The target is acyl-CoA-binding domain-containing protein 6.

Target sequence: MGLKEEFEEHAEKVNTLTELPSNEDLLILYGLYKQAKFGPVDTSRPGMFSMKERAKWDAWKAVEGKSSEEAMNDYITKVKQLLEVAASKAST

Starting antibody Fv, numbered sequentially along each chain: VH: EVQLLESGGGLVQPGGSLRLTCATSGFTLSRSDTSWVRQAPGKGLEWVSSYDRFYEDYYYADSVKGRFTISRDNSKSTLSLHMNSLRAEDSALYFCAKSSLERKKGPRFTSWGQGTLVTVSS VL: DIQMTQSPSTLSASVGDRVTITCRASQSLSNLFAWYQQKPGKAPKLLIYTVSNLYSGVPSRFSGSGSGTEFTLTISSLQPDDFATYYCQHNYYGLSTFGQGTKVEIK

Structure prediction before any mutation:
């Protein structure tokens, strides 16, 4: 299985979580996902009336130095961690 | 039963603006991925824009980026496409569509409206 | 950008024929790949999702296969209801691309 296929598989797997990840984890996933798919952020930082959009932009900006492959690997790792935590909670 | 109904199409001059509305029922708009897809007369399907509910993010085709904006009103169960700086190339039948929310990110565009016609003519 | 080219653009066939439509991509694609049928004046209808899965209510004469840069839709024995235009589609988180379409006509 190639890296791109594994990345897309994990992007689908994260949708199987019964509870959404924390806002912090969602932003990490978002930034890595956008960097992996679209490269560095190419828009201006949103205005102060769009605090959620600003947080998303900041999360993407924070990883702009990663290559597509680095972002895919980090995304896969983060999803695996979230899935493992979710599985552990379900067993208790 | 899932239903989508587009409205707001019509004749508009180049450089003009238009707002399309998609009335939805039979599903929870806030928990669904939705898209706009267009088809010029006698031509193929062209994806225009999408909303992704997981990241709450909007995506646009390069051909419309910066000119079109989608929005949603969950309380009215409506999806809108705001079109500015319209060109002849934007003339098409505009469909709204919904994706299934299955575990394996199942089938794409499982439900479609009947479309609303936009004609951009000088 | 990913470009998808369908072949043939138009296909003339008779009832009972085996029909194969090919979609080739400009780069290797994931399995988030679908086929749609569209009749004149109607919205598209989903046939196949995730390369090879039949959508609910679709006749078993339809099948899909492929990987990488080449995907196919096959109709094992063409029926009168199958004269339509067919589109391939790839979806890559928030982005979607359609092929240009293949029109299947009566010979």

All structures and binding outcomes described here are computed, not measured.

## Variant 1: heavy 57, light 30 and 92

The mutations are heavy aspartate 57 to phenylalanine, light serine 30 to tyrosine and light tyrosine 92 to proline. Asp57, in CDR-H2, hydrogen-bonds to target Tyr30 and forms salt bridges with target Lys34 and Lys56. Ser30 hydrogen-bonds to target Glu8, and Tyr92 rests against target Glu8 and Lys37.

For this binder, the combination is predicted to hinder binding. No reliable pose emerges, possibly because phenylalanine cannot pair with the lysines. The starting design remains the reference.

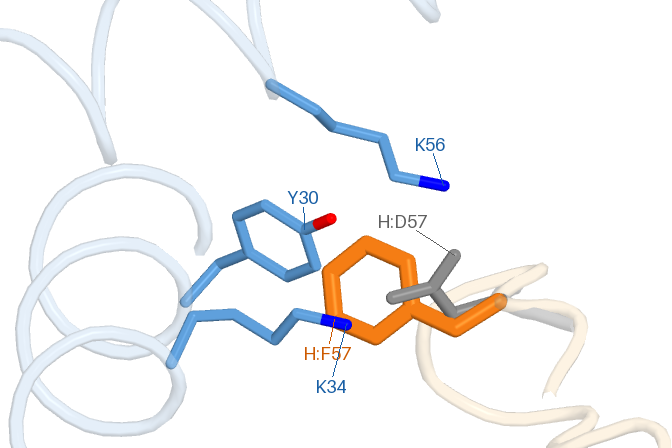
Heavy aspartate 57 (gray) to phenylalanine (orange), overlaid on the reference pose, with target Tyr30, Lys34 and Lys56 in blue. In every panel, a dashed line is a polar contact in that particular model; the text counts only contacts that most of the models share.

## Variant 2: heavy 103, light 32

Heavy arginine 103 to histidine, in CDR-H3, comes with light leucine 32 to phenylalanine, in CDR-L1. Both old residues graze target Glu12, and Arg103 also brushes target Thr16.

Against the target, the pair makes for a better predicted binder and becomes the reference. Phe32 lies against target Glu8 and Glu12, while His103 only skims Glu12 and heavy Lys105 loses its packing there. The ring may cover this helix better than leucine, though neither mutation is tested alone.

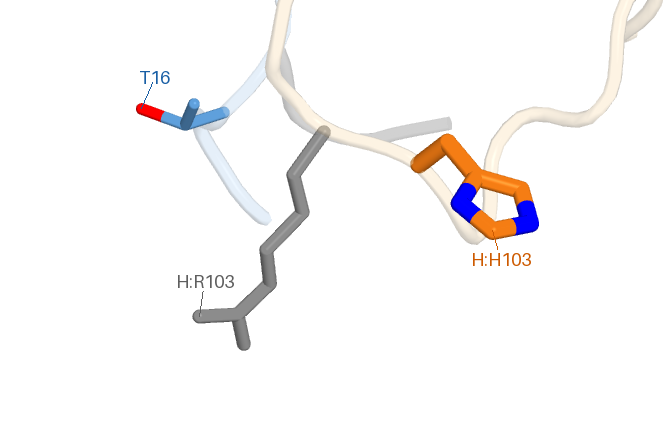
Heavy arginine 103 to histidine, with target Thr16.

## Variant 3: heavy 54 and 57, light 93

This variant combines heavy phenylalanine 54 to isoleucine, heavy aspartate 57 to glutamate and light tyrosine 93 to phenylalanine. Phe54 sits among target Val14, Leu20, Pro21, Leu26 and Leu29. Asp57 pairs with target Lys34 and Lys56, and Tyr93 contacts target Tyr33.

The likely effect is that binding gets weaker, so the reference stands. Each mutation preserves the general chemistry, and with the pose uncertain, the contacts offer no explanation.

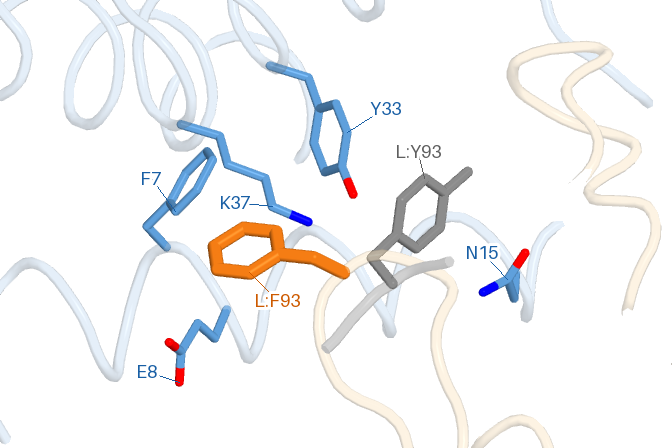
Light tyrosine 93 to phenylalanine, with target Phe7, Tyr33 and Lys37.

## Variant 4: heavy 54, light 92

Heavy phenylalanine 54 to isoleucine is paired with light tyrosine 92 to arginine. The old rings touch, respectively, the hydrophobic patch around target Leu26 and target Glu8 and Lys37.

With these mutations, the binder is expected to bind the target less readily, and neither is kept. Its placement is unclear. Giving up both aromatic contacts with nothing to compensate may be the cost.

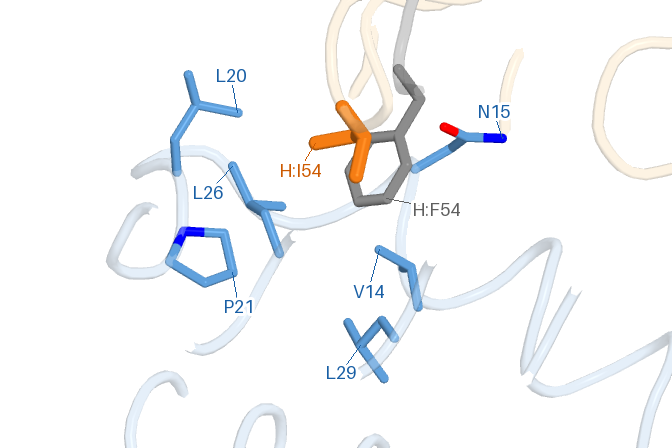
Heavy phenylalanine 54 to isoleucine, with target Val14, Leu20, Leu26 and Leu29.

## Variant 5: heavy 57 and 106, light 92

The mutations are heavy aspartate 57 to leucine, heavy glycine 106 to asparagine and light tyrosine 92 to lysine. Asp57 engages target Tyr30, Lys34 and Lys56, the Gly106 backbone hydrogen-bonds to target Glu12, and Tyr92 meets target Glu8 and Lys37.

Here the set lowers predicted binding and is dropped. The complex is poorly defined. Leucine cannot form salt bridges, and replacing glycine could strain CDR-H3.

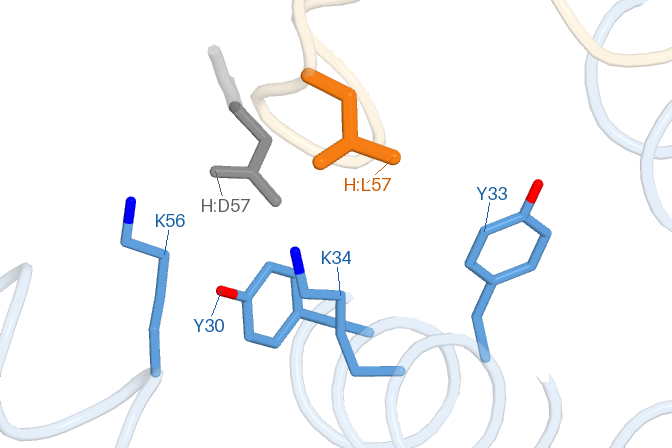
Heavy aspartate 57 to leucine, with target Tyr30, Lys34 and Lys56.

## Variant 6: light 92 and 93

Light tyrosine 92 to arginine and light tyrosine 93 to glycine alter neighbors in CDR-L3. Between them, the tyrosines cover target Glu8, Tyr33 and Lys37.

If both mutations are made, binding is likely to be poorer, so the reference is unchanged. No dependable pose results. Glycine removes a whole side chain and probably loosens the loop.

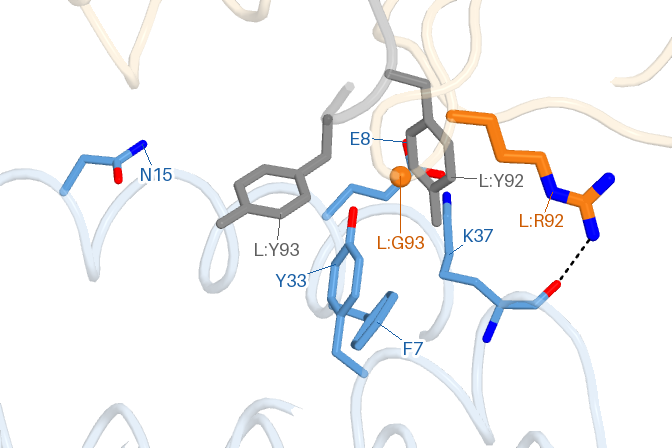
Light tyrosine 93 to glycine and tyrosine 92 to arginine, with target Glu8, Tyr33 and Lys37.

## Variant 7: heavy 57, 59 and 104

The heavy chain takes aspartate 57 to isoleucine, tyrosine 59 to glycine and lysine 104 to arginine. Asp57 bridges to target Lys34 and Lys56, Tyr59 leans on target Phe38, and Lys104 grazes target Glu12.

For this binder, the trio is predicted to hinder binding severely and is discarded. The docking is uncertain, perhaps because CDR-H2 loses charge pairing and an aromatic contact together.

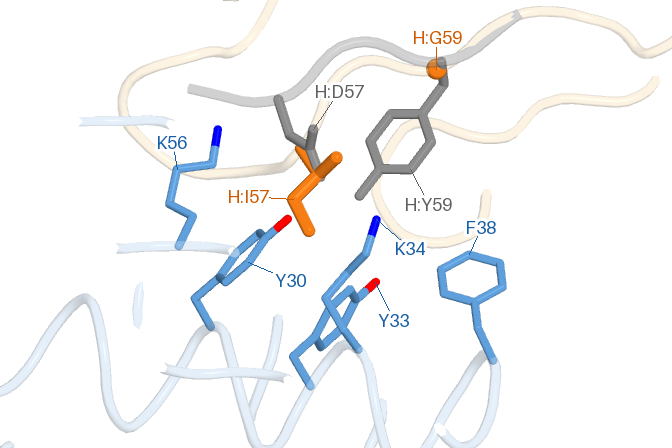
Heavy aspartate 57 to isoleucine and tyrosine 59 to glycine, overlaid on the reference pose, with target Lys34, Phe38 and Lys56.

## Variant 8: heavy 55 and 57, light 92

Heavy tyrosine 55 to aspartate joins heavy aspartate 57 to glutamate and light tyrosine 92 to serine. Tyr55 nestles against target Leu29, Tyr30 and Tyr33 and hydrogen-bonds to target Tyr75 and, through its backbone, Lys56. Asp57 pairs with target Lys34 and Lys56, while Tyr92 touches target Glu8 and Lys37.

Against the target, this makes for a much worse predicted binder, which is set aside. No pose is trustworthy. A short, charged side chain at heavy 55 seems a poor match for such a hydrophobic pocket.

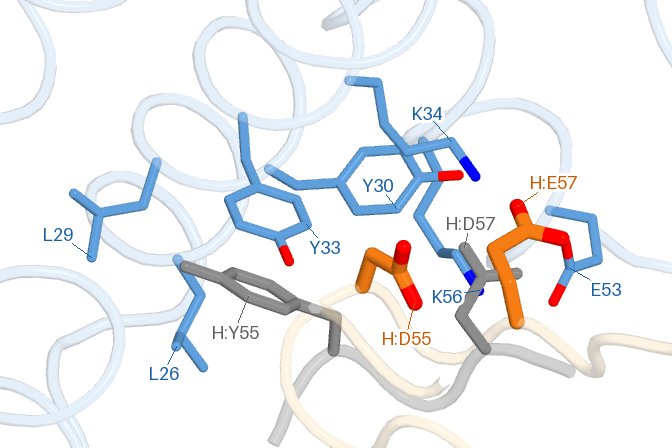
Heavy tyrosine 55 to aspartate and aspartate 57 to glutamate, overlaid on the reference pose, with target Leu29, Tyr30, Tyr33 and Lys56.

## Variant 9: heavy 54, light 92 and 93

The mutations are heavy phenylalanine 54 to tyrosine, light tyrosine 92 to tryptophan and light tyrosine 93 to tryptophan. Phe54 occupies the patch around target Leu26, and the tyrosines contact target Glu8, Tyr33 and Lys37.

The likely effect is that binding gets far weaker, and the reference holds. The geometry is unresolved, but the tryptophans may crowd CDR-L3, and the added hydroxyl may sit badly among the target's leucines.

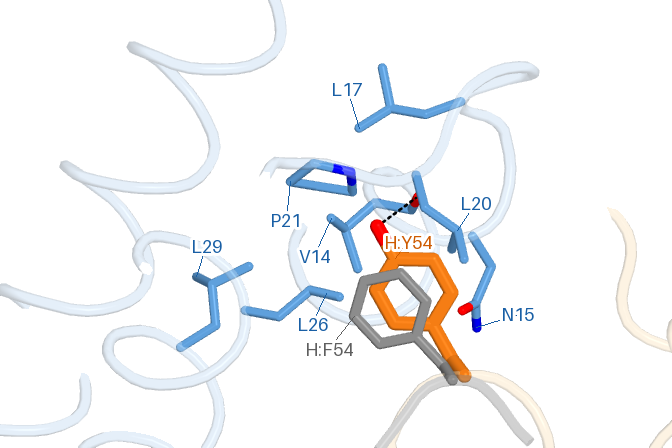
Heavy phenylalanine 54 to tyrosine, with target Val14, Leu20, Leu26 and Leu29.

## Variant 10: light 91 and 93

Light asparagine 91 to lysine accompanies light tyrosine 93 to phenylalanine. Asn91 has no consistent target contact, and Tyr93 rests on target Tyr33.

With these mutations, the binder is expected to bind the target about as before, so the reference stays. Lys91 just reaches target Glu12, and Phe93 meets target Phe7 and Lys37. Meanwhile heavy Asp57 loses its salt bridge to target Lys56, and light Tyr92 leaves target Lys37. Gains and losses appear to cancel.

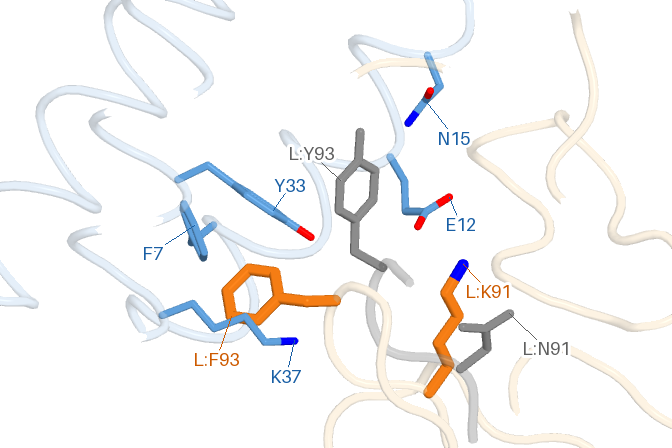
Light tyrosine 93 to phenylalanine and asparagine 91 to lysine, with target Phe7, Glu12 and Lys37.

## Variant 11: heavy 106, light 32 and 93

This variant carries heavy glycine 106 to alanine, light phenylalanine 32 to tryptophan and light tyrosine 93 to lysine. The Gly106 backbone bonds to target Glu12, Phe32 covers target Glu8 and Glu12, and Tyr93 touches target Tyr33.

Here the mutations sharply lower predicted binding and are not retained. No convincing pose forms. Extra bulk near target Glu12 and the missing ring at light 93 are both plausible causes.

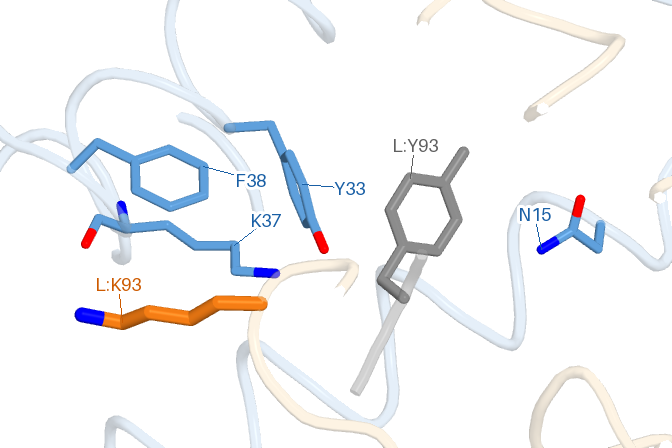
Light tyrosine 93 to lysine, overlaid on the reference pose, with target Tyr33, Lys37 and Phe38.

## Variant 12: heavy 54 and 105, light 92

The mutations are heavy phenylalanine 54 to asparagine, heavy lysine 105 to arginine and light tyrosine 92 to valine. Phe54 fills the patch around target Leu26, Lys105 brushes target Glu12, and Tyr92 lies along target Glu8 and Lys37.

If these are made, binding is likely to be much poorer, leaving the reference in place. The pose is doubtful, and polar asparagine presumably suits the greasy patch badly.

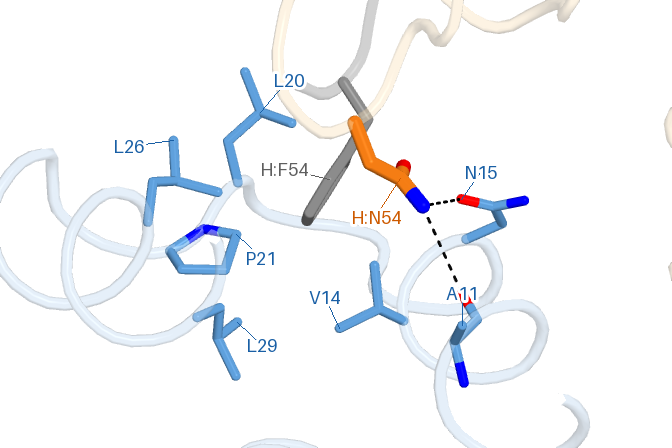
Heavy phenylalanine 54 to asparagine, with target Val14, Leu20, Leu26 and Leu29.

## Variant 13: heavy 55, light 92

Heavy tyrosine 55 to lysine comes with light tyrosine 92 to phenylalanine. Tyr55 sits in the pocket of target Leu29, Tyr30, Tyr33 and Tyr75, and Tyr92 contacts target Glu8 and Lys37.

For this binder, the pair is predicted to hinder binding greatly and is rejected. The binder has no clear placement. As with aspartate, burying a charge at heavy 55 is a likely problem.

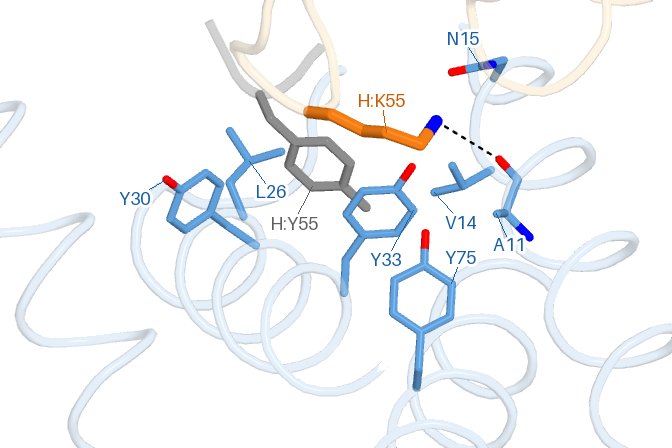
Heavy tyrosine 55 to lysine, with target Tyr30, Tyr33 and Tyr75.

## Variant 14: light 92 and 95

CDR-L3 takes light tyrosine 92 to lysine and light leucine 95 to arginine. Tyr92 touches target Glu8 and Lys37, and Leu95 contacts target Phe38.

Against the target, this makes for a far worse predicted binder, so neither carries forward. Without a firm pose, one can only suspect lost packing and repulsion from target Lys37.

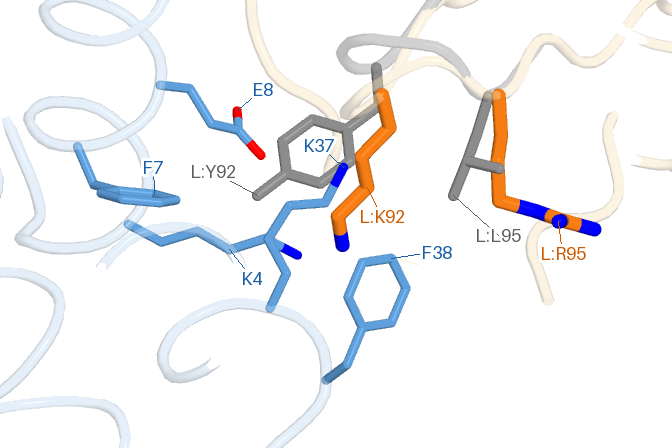
Light tyrosine 92 to lysine and leucine 95 to arginine, overlaid on the reference pose, with target Glu8, Lys37 and Phe38.

## Variant 15: heavy 55, light 92

Heavy tyrosine 55 to phenylalanine and light tyrosine 92 to phenylalanine each remove a hydroxyl. Tyr55 hydrogen-bonds to target Tyr75, while Tyr92 lies against target Glu8 and Lys37.

The likely effect is that binding gets weaker, and the reference is kept. The pose is again unreliable. The drop is smaller than in variant 13, which differs only at heavy 55, so a ring suits that pocket better than lysine. Losing the bond to target Tyr75 may explain the remaining deficit.

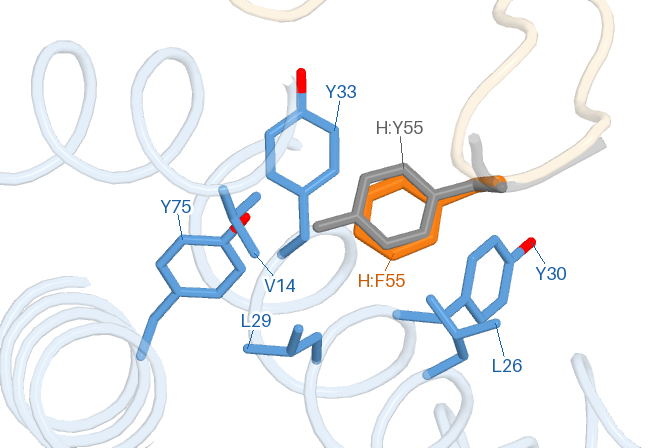
Heavy tyrosine 55 to phenylalanine, with target Leu29, Tyr30, Tyr33 and Tyr75.

## Variant 16: heavy 33, 54 and 57

The heavy chain takes aspartate 33 to asparagine, phenylalanine 54 to isoleucine and aspartate 57 to glutamate. Asp33, in CDR-H1, has no lasting target contact. Phe54 occupies the hydrophobic patch, and Asp57 engages target Tyr30, Lys34 and Lys56 while lying near the like-charged target Glu53.

With these mutations, the binder is expected to bind the target more readily, and it becomes the reference. The pose shifts. Asn33 hydrogen-bonds to target Asn15, Ile54 contacts target Val14, Asn15 and Leu26, and Glu57 keeps the aspartate's partners without the close approach to Glu53. Heavy Arg31 and Arg53 reach target Leu20, and Arg53 bonds to the target Leu17 backbone. Heavy Tyr59 leaves target Phe38, and light Tyr92 leaves target Lys37.

Ile54 and Glu57 also appear in variant 3, so their value seems to depend on context. Asn33 may favor the shifted pose, but it is not isolated.

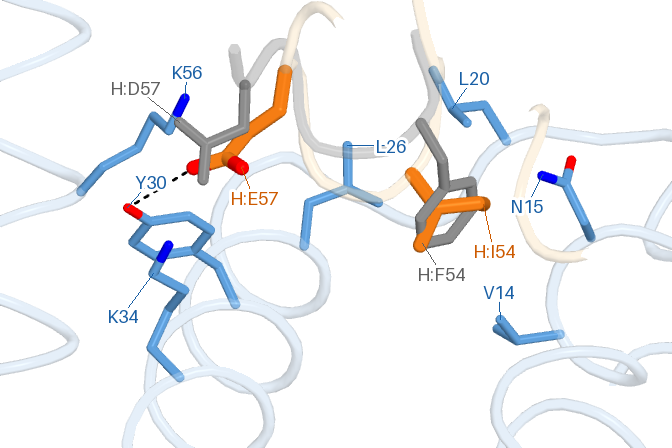
Heavy phenylalanine 54 to isoleucine and aspartate 57 to glutamate, with target Val14, Asn15, Leu26, Tyr30, Lys34 and Lys56.

## Variant 17: heavy 101 and 103

CDR-H3 takes heavy leucine 101 to proline and heavy histidine 103 to leucine. Leu101 grazes target Thr18, and His103 now has no stable target contact.

Here the pair greatly raises predicted binding and becomes the reference. Pro101 rests on target Thr16 and Thr18. Leu103 makes a backbone-to-backbone hydrogen bond with target Thr16 and tucks against target Leu17, Ala86 and Ala87. Heavy Asp52 gains a bond to target Asn15, and heavy Tyr55 one to the target Ala11 backbone. Proline may stiffen the loop while leucine reaches fresh nonpolar surface, though their shares cannot be separated.

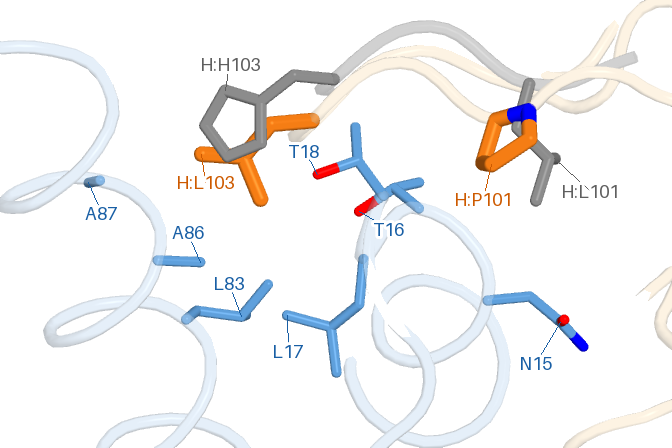
Heavy histidine 103 to leucine and leucine 101 to proline, with target Thr16, Leu17, Thr18, Ala86 and Ala87.

## Variant 18: heavy 102, light 92

Heavy glutamate 102 to lysine accompanies light tyrosine 92 to arginine. Glu102 skims target Thr16 and Thr18. Tyr92 now hydrogen-bonds to target Glu8 and lies against target Glu12.

If both are made, binding is likely to be comparable, so the reference stays. Lys102 is as peripheral as the glutamate, and Arg92 only brushes target Glu12. The stronger heavy-chain interface may make the tyrosine less important.

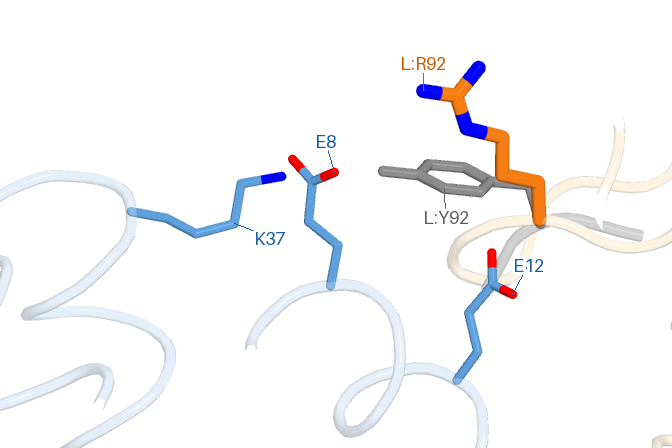
Light tyrosine 92 to arginine, with target Glu8, Glu12 and Lys37.

## What the target wants

The best design is variant 17, with a confidently modelled interface and far better predicted binding than the start. It carries heavy Asn33, Ile54, Glu57, Pro101 and Leu103, plus light Phe32.

Final sequence: VH: EVQLLESGGGLVQPGGSLRLTCATSGFTLSRSNTSWVRQAPGKGLEWVSSYDRIYEEYYYADSVKGRFTISRDNSKSTLSLHMNSLRAEDSALYFCAKSSPELKKGPRFTSWGQGTLVTVSS VL: DIQMTQSPSTLSASVGDRVTITCRASQSLSNFFAWYQQKPGKAPKLLIYTVSNLYSGVPSRFSGSGSGTEFTLTISSLQPDDFATYYCQHNYYGLSTFGQGTKVEIK

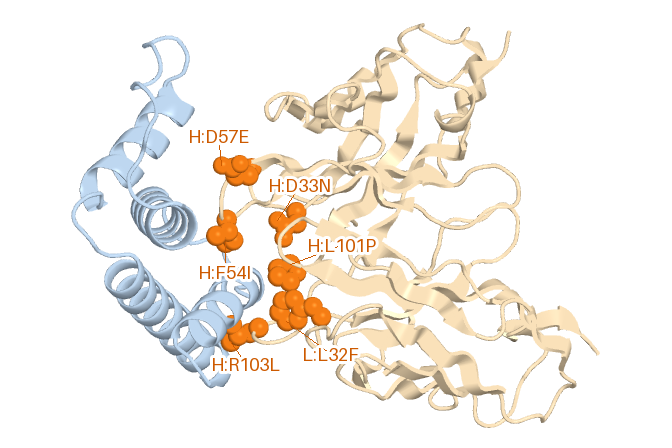
The final complex, with the target pale blue, the binder pale orange and side chains that differ from the start as orange spheres.

The predictions favor an interface led by the heavy chain. Heavy 55 suits tyrosine, with its ring against target Tyr33 and its hydroxyl available to target Tyr75. Heavy 54 suits a nonpolar side chain against target Val14 and Leu26, and acids at heavy 56 and 57 complement target Lys52 and Lys56. Heavy Asn33, Asp52 and Arg53 supply hydrogen bonds to target Asn15. In CDR-H3, proline at 101 with leucine at 103 is favored along target Thr16 to Thr18 and against Ala86 and Ala87. Aromatics at light 32, 92 and 93 cover the target helix around Glu8 and Glu12, although 92 looks more tolerant in the final pose.

The predictions disfavor variants with a charge at heavy 55, a polar group at heavy 54, a hydrophobe at heavy 57, a replacement for heavy Gly106, or glycine, lysine or tryptophan at light 93. All were tested alongside other mutations and before the pose shifted, so these warnings apply most directly to those combinations.